Biochemist: The target is a TfoX N-terminal domain-containing protein from Pseudomonadota, possibly just one domain of it.

Its sequence: MAAADSFHEYVKELFAGVGPVQIKRMFGGAGGYADGVMFLLLGNETIHIKVDDALKLELREEGSGPFAWTPQGGPRAGETIDLGYWRLPDSALDDPDEAAIWGRKALAVARAKAAGRPKKPARARAVKQKSSATSKTTKKNKR

The starting design, a 73-residue minibinder: QKFLSSFERRLFRFLDIIYNTGYSLFEKLVNSAGGLSEETKKKLLERFLEIALDSMSDVMEDAMPLGEEDDEQ

How does it sit?

Structural biologist: Every structure and effect on binding here is predicted by computer, not measured. The binder lays two helices against the target. The first sets Phe7, Leu11, Phe12 and Leu15 against a surface formed by the target's Phe27, Phe67 and Trp69. The second brings Met60 and Met64 onto neighboring hydrophobic residues, while its Glu61 pairs with target Lys50.

Biochemist: What does mutating leucine 11 to glutamate, leucine 15 to phenylalanine and glutamate 68 to arginine do to binding?

Structural biologist: It is predicted to weaken binding greatly, and no reliable bound arrangement emerges. In the binder's first helix, Leu11 lies against target Phe27 and Phe67, and Leu15 against Trp69 and Leu83, whereas Glu68 is a peripheral loop residue. Burying a charge between aromatic rings is probably costly, but the mutations can't be judged separately. The starting design remains the baseline.

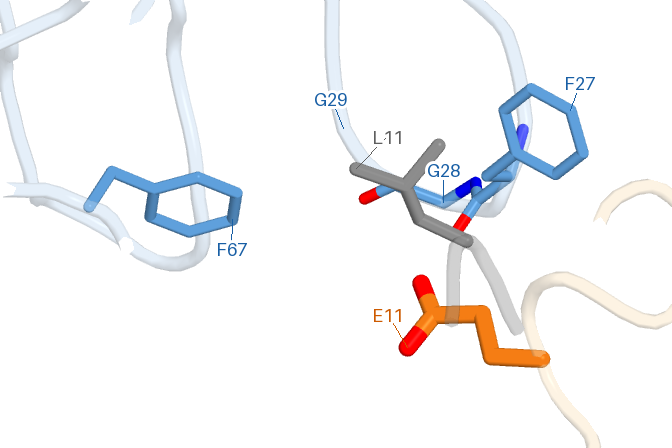
Leucine 11 to glutamate, overlaid on the earlier pose near target Phe27 and Phe67, with the old side chain gray, the new one orange and target residues blue. Only one of the repeated predictions is pictured each time, with dashes for its possible hydrogen bonds; only those that persist from model to model count as bonds in the text.

Biochemist: Tell me whether the variant with phenylalanine 12 to tryptophan, leucine 15 to alanine and glutamate 50 to aspartate binds better or worse than the baseline.

Structural biologist: Much worse in the prediction, with no trustworthy pose. The binder's Phe12 and Leu15 both rest on target Trp69, while Glu50, in the second helix, has no consistent partner. Enlarging one hydrophobic side chain while trimming its neighbor may spoil the fit around that tryptophan.

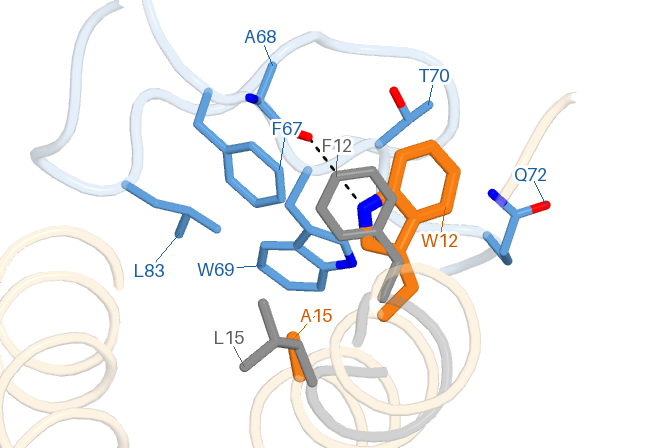
Phenylalanine 12 to tryptophan and leucine 15 to alanine, near target Phe67, Trp69 and Leu83.

Biochemist: Can I order phenylalanine 12 to leucine without worrying about losing binding?

Structural biologist: No, binding is expected to drop. Phenylalanine spans the target's Phe67, Ala68 and Trp69; leucine still reaches the aromatics but loses Ala68. Being hydrophobic seems insufficient here, perhaps because a broad, flat ring covers this patch better.

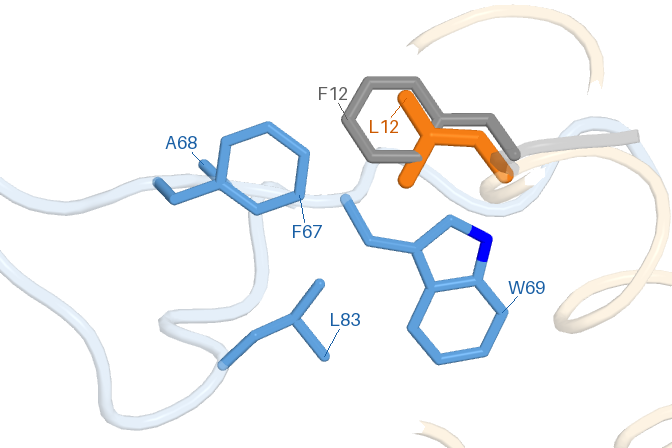
Phenylalanine 12 to leucine, beside target Phe67, Ala68 and Trp69.

Biochemist: How do leucine 11 to isoleucine, tyrosine 23 to phenylalanine and leucine 66 to histidine affect binding?

Structural biologist: Predicted binding holds steady. Ile11 keeps target Phe27 and Phe67, and Phe23, farther along the first helix, still meets target Pro75, suggesting the tyrosine hydroxyl is dispensable. Position 66, at the second helix's end, only grazes the target either way. Some packing shifts elsewhere, but the baseline stays.

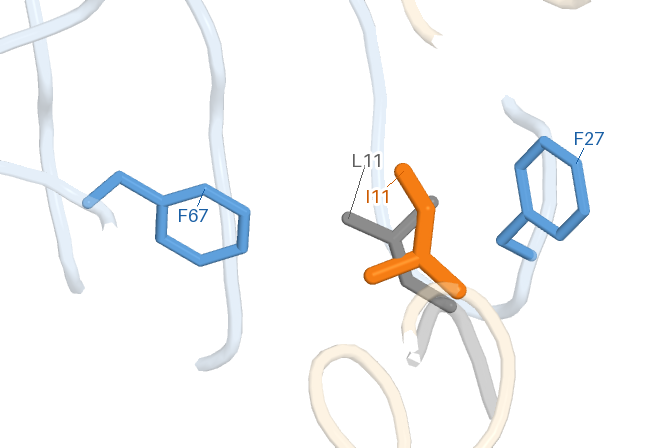
Leucine 11 to isoleucine, next to target Phe27 and Phe67.

Biochemist: Is binding better or worse with leucine 49 to serine?

Structural biologist: Better, by the prediction, so this variant becomes the baseline. Either side chain on the second helix touches target Pro75, but now the binder's Tyr19 also reaches target Gly74, and its Asn20 reaches Gly73. The smaller serine may let that target loop settle closer to the first helix.

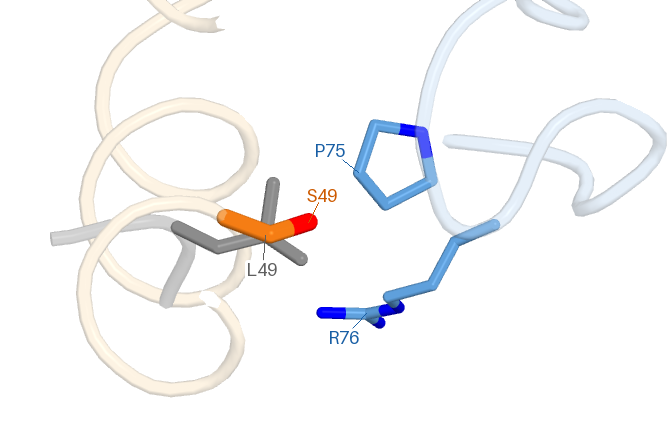
Leucine 49 to serine, near target Pro75 and Arg76.

Biochemist: Can I order tyrosine 19 to glutamate, glutamate 68 to arginine and glutamine 73 to asparagine without losing binding?

Structural biologist: No, computed binding falls sharply. The binder's Tyr19 lies along target Trp69, Pro71, Gly74 and Pro75, hydrogen-bonding to the Pro75 backbone. Glutamate keeps Trp69 and gains a salt bridge to Arg76 but gives up the rest, and nearby packing on target Trp69 and Leu83 thins. The binder's Arg68 and Asn73, both in its tail, have no lasting contacts. I suspect the missing ring, though it isn't tested alone.

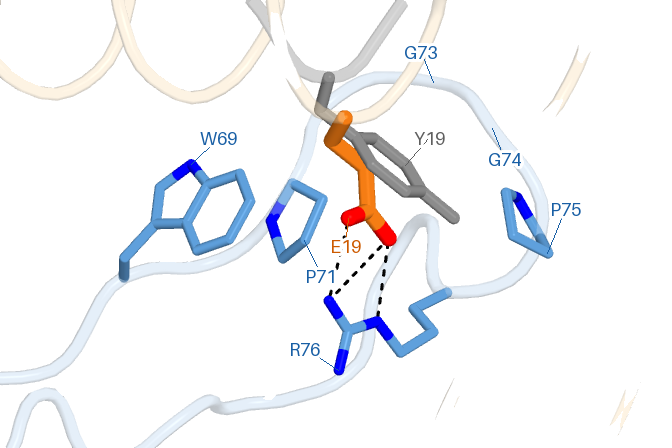
Tyrosine 19 to glutamate, beside the target's Trp69, Pro71, Pro75 and Arg76.

Biochemist: What do leucine 53 to alanine, proline 65 to alanine and leucine 66 to glutamine do to binding?

Structural biologist: They strengthen predicted binding, and all are carried into the baseline. All sit in the second helix. Ala53 keeps target Arg76 but gives up Trp69 and Ile81, and binder Tyr19 loses Gly74 and its hydrogen bond to Pro75. Meanwhile Ala65 makes backbone hydrogen bonds to target Lys24 and Tyr33, and binder Met64 gains packing on Met26 and a backbone bond to Tyr33. Gln66 stays marginal. Unlike proline, alanine has an amide hydrogen to donate, which may help, but no single mutation can claim the gain.

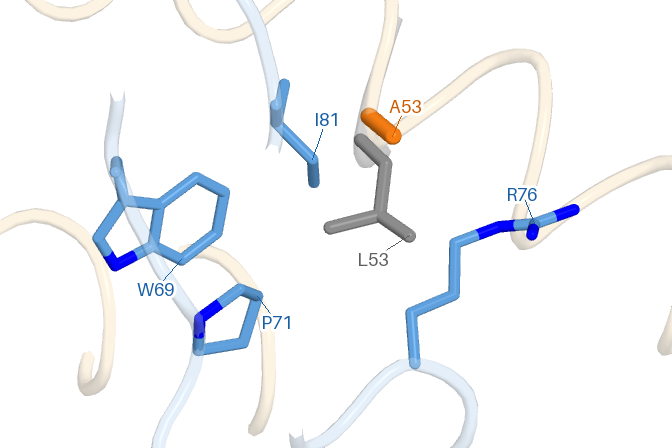
Leucine 53 to alanine, near target Trp69, Arg76 and Ile81.

Biochemist: Tell me whether glutamate 68 to isoleucine gives a stronger or weaker binder than the baseline.

Structural biologist: Neither; modelled binding is about equal, so glutamate stays. This tail residue now hydrogen-bonds to target Arg25 backbone to backbone, which isoleucine does too.

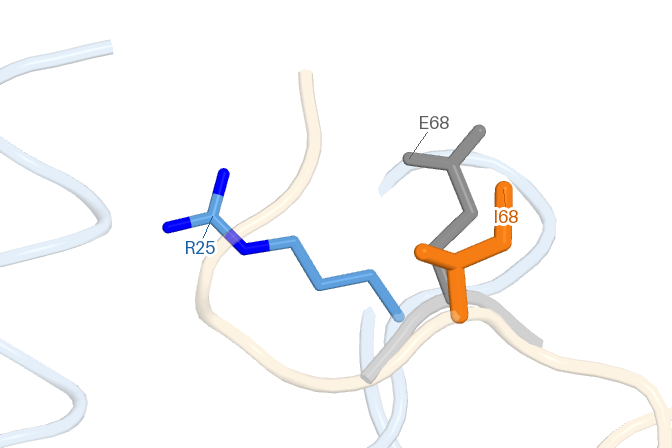
Glutamate 68 to isoleucine, alongside target Arg25.

Biochemist: Could I order phenylalanine 12 to arginine and keep binding?

Structural biologist: No, the prediction is weaker binding. Arginine still lies on target Trp69 and hydrogen-bonds to the Ala68 backbone, but it loses Phe67. As with leucine, partial coverage of this patch apparently can't replace the phenyl ring.

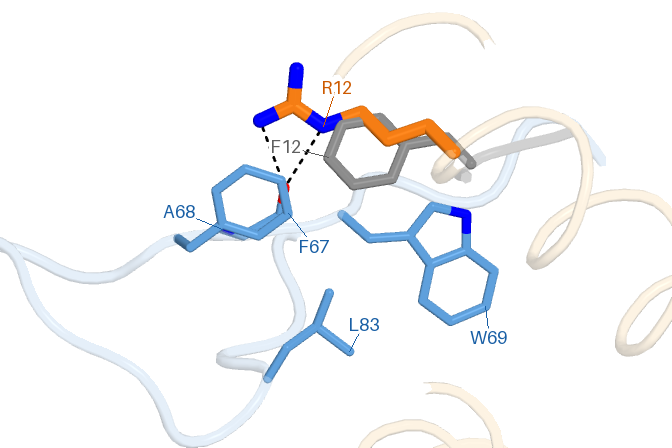
Phenylalanine 12 to arginine, beside target Phe67, Ala68 and Trp69.

Biochemist: What does glutamate 69 to proline do to binding?

Structural biologist: Nothing notable is predicted, and the baseline stands. The binder's Glu69 leans on target Lys24, while proline only brushes Ile23 and Lys24. That tail contact seems to contribute little.

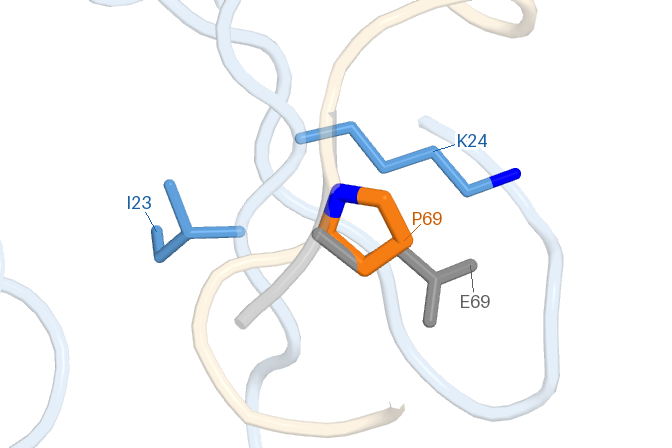
Glutamate 69 to proline, near target Ile23 and Lys24.

Biochemist: With glutamate 50 to lysine, does the binder hold the target more or less tightly?

Structural biologist: Neither; binding is computed to be about the same, and the mutation isn't kept. Reversing a charge near target Arg76 could cause repulsion, but both side chains only skim that arginine, probably too loosely to matter.

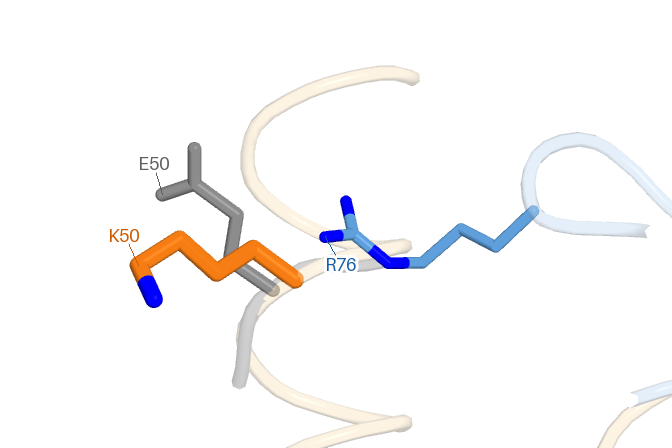
Glutamate 50 to lysine, near target Arg76.

Biochemist: Can I order serine 32 to alanine, glutamate 50 to lysine and glutamate 68 to isoleucine without worrying about binding?

Structural biologist: Yes, predicted binding holds steady. Position 32, late in the first helix, has no regular target contact, and the other mutations behave as they did alone. A salt bridge appears between binder Asp58 and target Arg117 without evident benefit, so the baseline is unchanged.

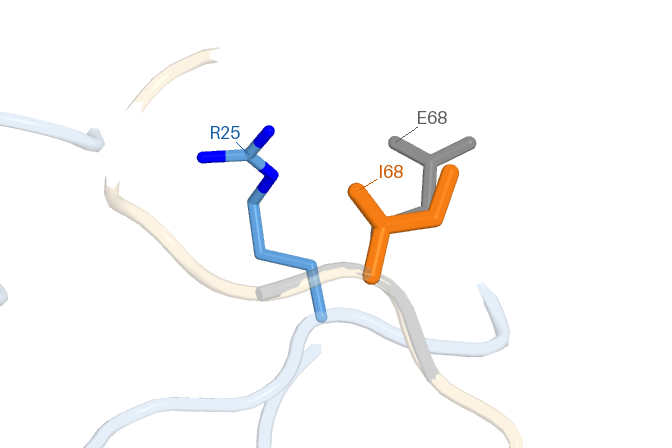
Glutamate 68 to isoleucine, next to target Arg25.

Biochemist: What happens to binding with glycine 35 to serine?

Structural biologist: Expected binding barely moves, and glycine stays. The position is in the loop joining the binder's helices, where neither residue engages the target.

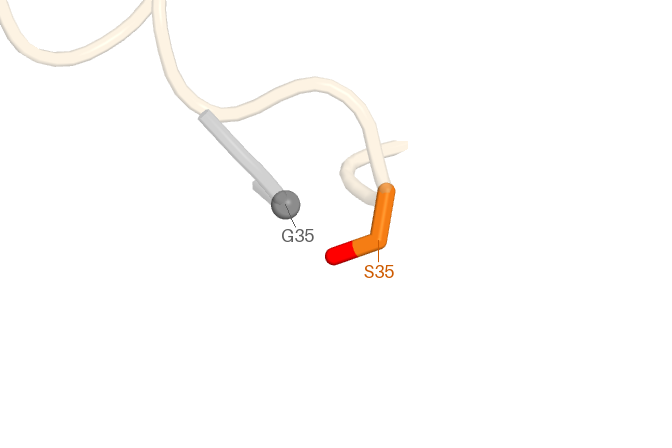
Glycine 35 to serine, with no target residue close enough to draw.

Biochemist: Tell me how the variant with phenylalanine 14 to tyrosine, glutamate 61 to leucine and glutamate 68 to glutamine compares with the baseline.

Structural biologist: It binds far worse, according to the prediction. In the second helix, Glu61 forms salt bridges with target Lys50 and Lys113, hydrogen-bonds to Tyr85 and touches Met38. Leucine retains only packing on Tyr85. The binder shifts, and its Met60 leaves target Leu41, Leu83 and Tyr85. Tyr14 still meets target Phe27, while Gln68 trades the Arg25 backbone bond for contact with Met26. Losing the acidic anchor is a plausible cause, though not an isolated one.

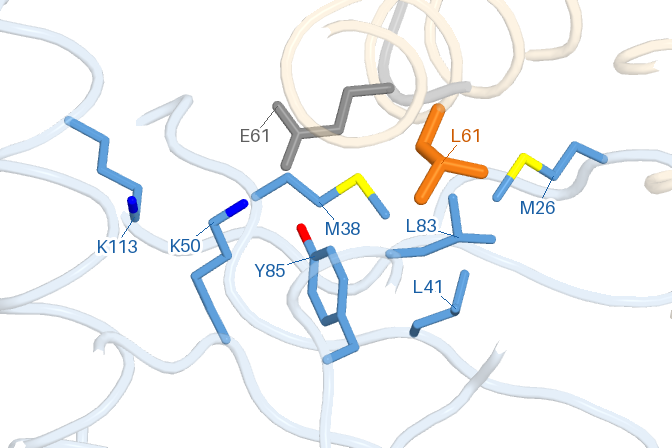
Glutamate 61 to leucine, among target Met38, Lys50, Tyr85 and Lys113.

Biochemist: Can I order leucine 15 to phenylalanine, asparagine 20 to lysine and glutamate 61 to aspartate without losing binding?

Structural biologist: No, a large drop is predicted. The shorter Asp61 keeps target Lys50 and the Tyr85 hydrogen bond but loses Lys113 and the packing on Met38 and Tyr85. Phe15 still contacts target Trp69 and Leu83, and Lys20, in the first helix, stays at the fringe. Reduced reach at 61 or extra bulk at 15 could be responsible; the contacts don't settle which.

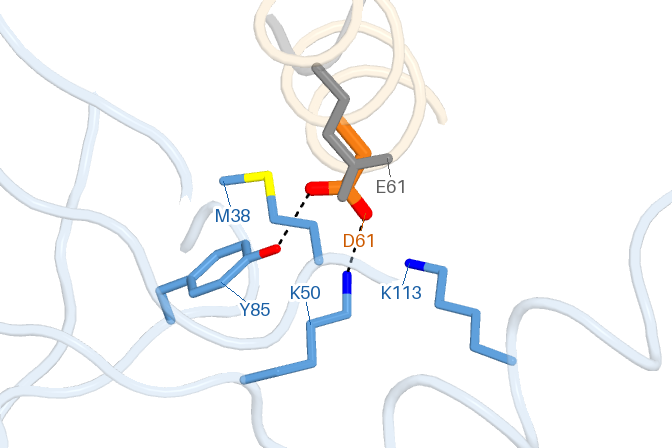
Glutamate 61 to aspartate, near target Met38, Lys50, Tyr85 and Lys113.

Biochemist: What do leucine 15 to proline, methionine 60 to tyrosine and methionine 64 to isoleucine do to binding?

Structural biologist: They weaken predicted binding severely, leaving no dependable pose. Proline tends to disrupt a helix. The binder's Met60 nestles against target Leu41, Leu83 and Tyr85, and its Met64 against Met26, Phe27, Ala30, Met38 and Leu41. A rigid ring or a branched side chain may fit these places less well than flexible methionine, so any of the mutations could contribute.

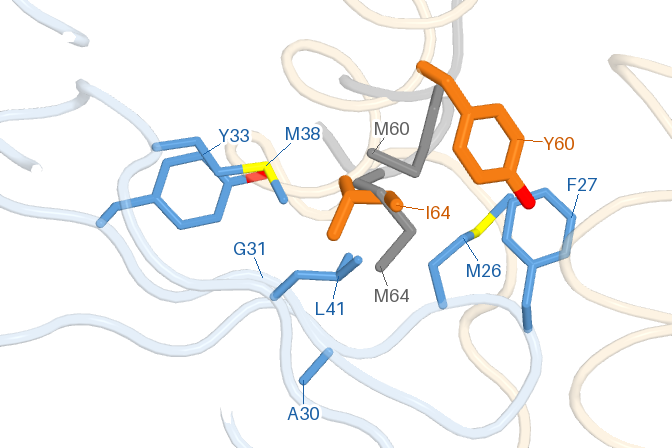
Methionine 64 to isoleucine and methionine 60 to tyrosine, overlaid on the earlier pose near target Met26, Phe27, Met38 and Leu41.

Biochemist: Which design is best overall?

Structural biologist: The one combining leucine 49 to serine, leucine 53 to alanine, proline 65 to alanine and leucine 66 to glutamine. It is predicted to bind far better than the start, with a confidently modelled interface.

Its sequence: QKFLSSFERRLFRFLDIIYNTGYSLFEKLVNSAGGLSEETKKKLLERFSEIAADSMSDVMEDAMAQGEEDDEQ

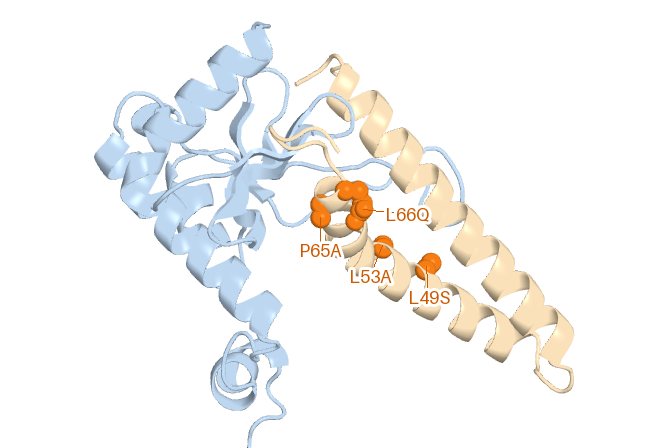
The final complex, with the target pale blue, the binder pale orange and side chains that differ from the start as orange spheres.

Biochemist: So what does this target want from a binder?

Structural biologist: The predictions favor a hydrophobic first-helix face against the target's Phe27, Phe67 and Trp69: Phe7, leucine or isoleucine at 11, phenylalanine at 12 and leucine at 15, with Tyr19 along the target's Pro75 loop. On the second helix they favor serine at 49, methionines at 60 and 64, and glutamate at 61 to reach the target's lysines. Alanines at 53 and 65 with glutamine at 66 are favored as a set. Binder positions 32, 35, 50 and 69 tolerate the changes tried, and 68 accepts isoleucine.

The clearest thing to avoid is leucine or arginine at 12. The predictions also disfavor a charge at 11 or 19, replacing Leu15 or the methionines, and shortening or neutralizing Glu61, though those warnings come only from combined mutations.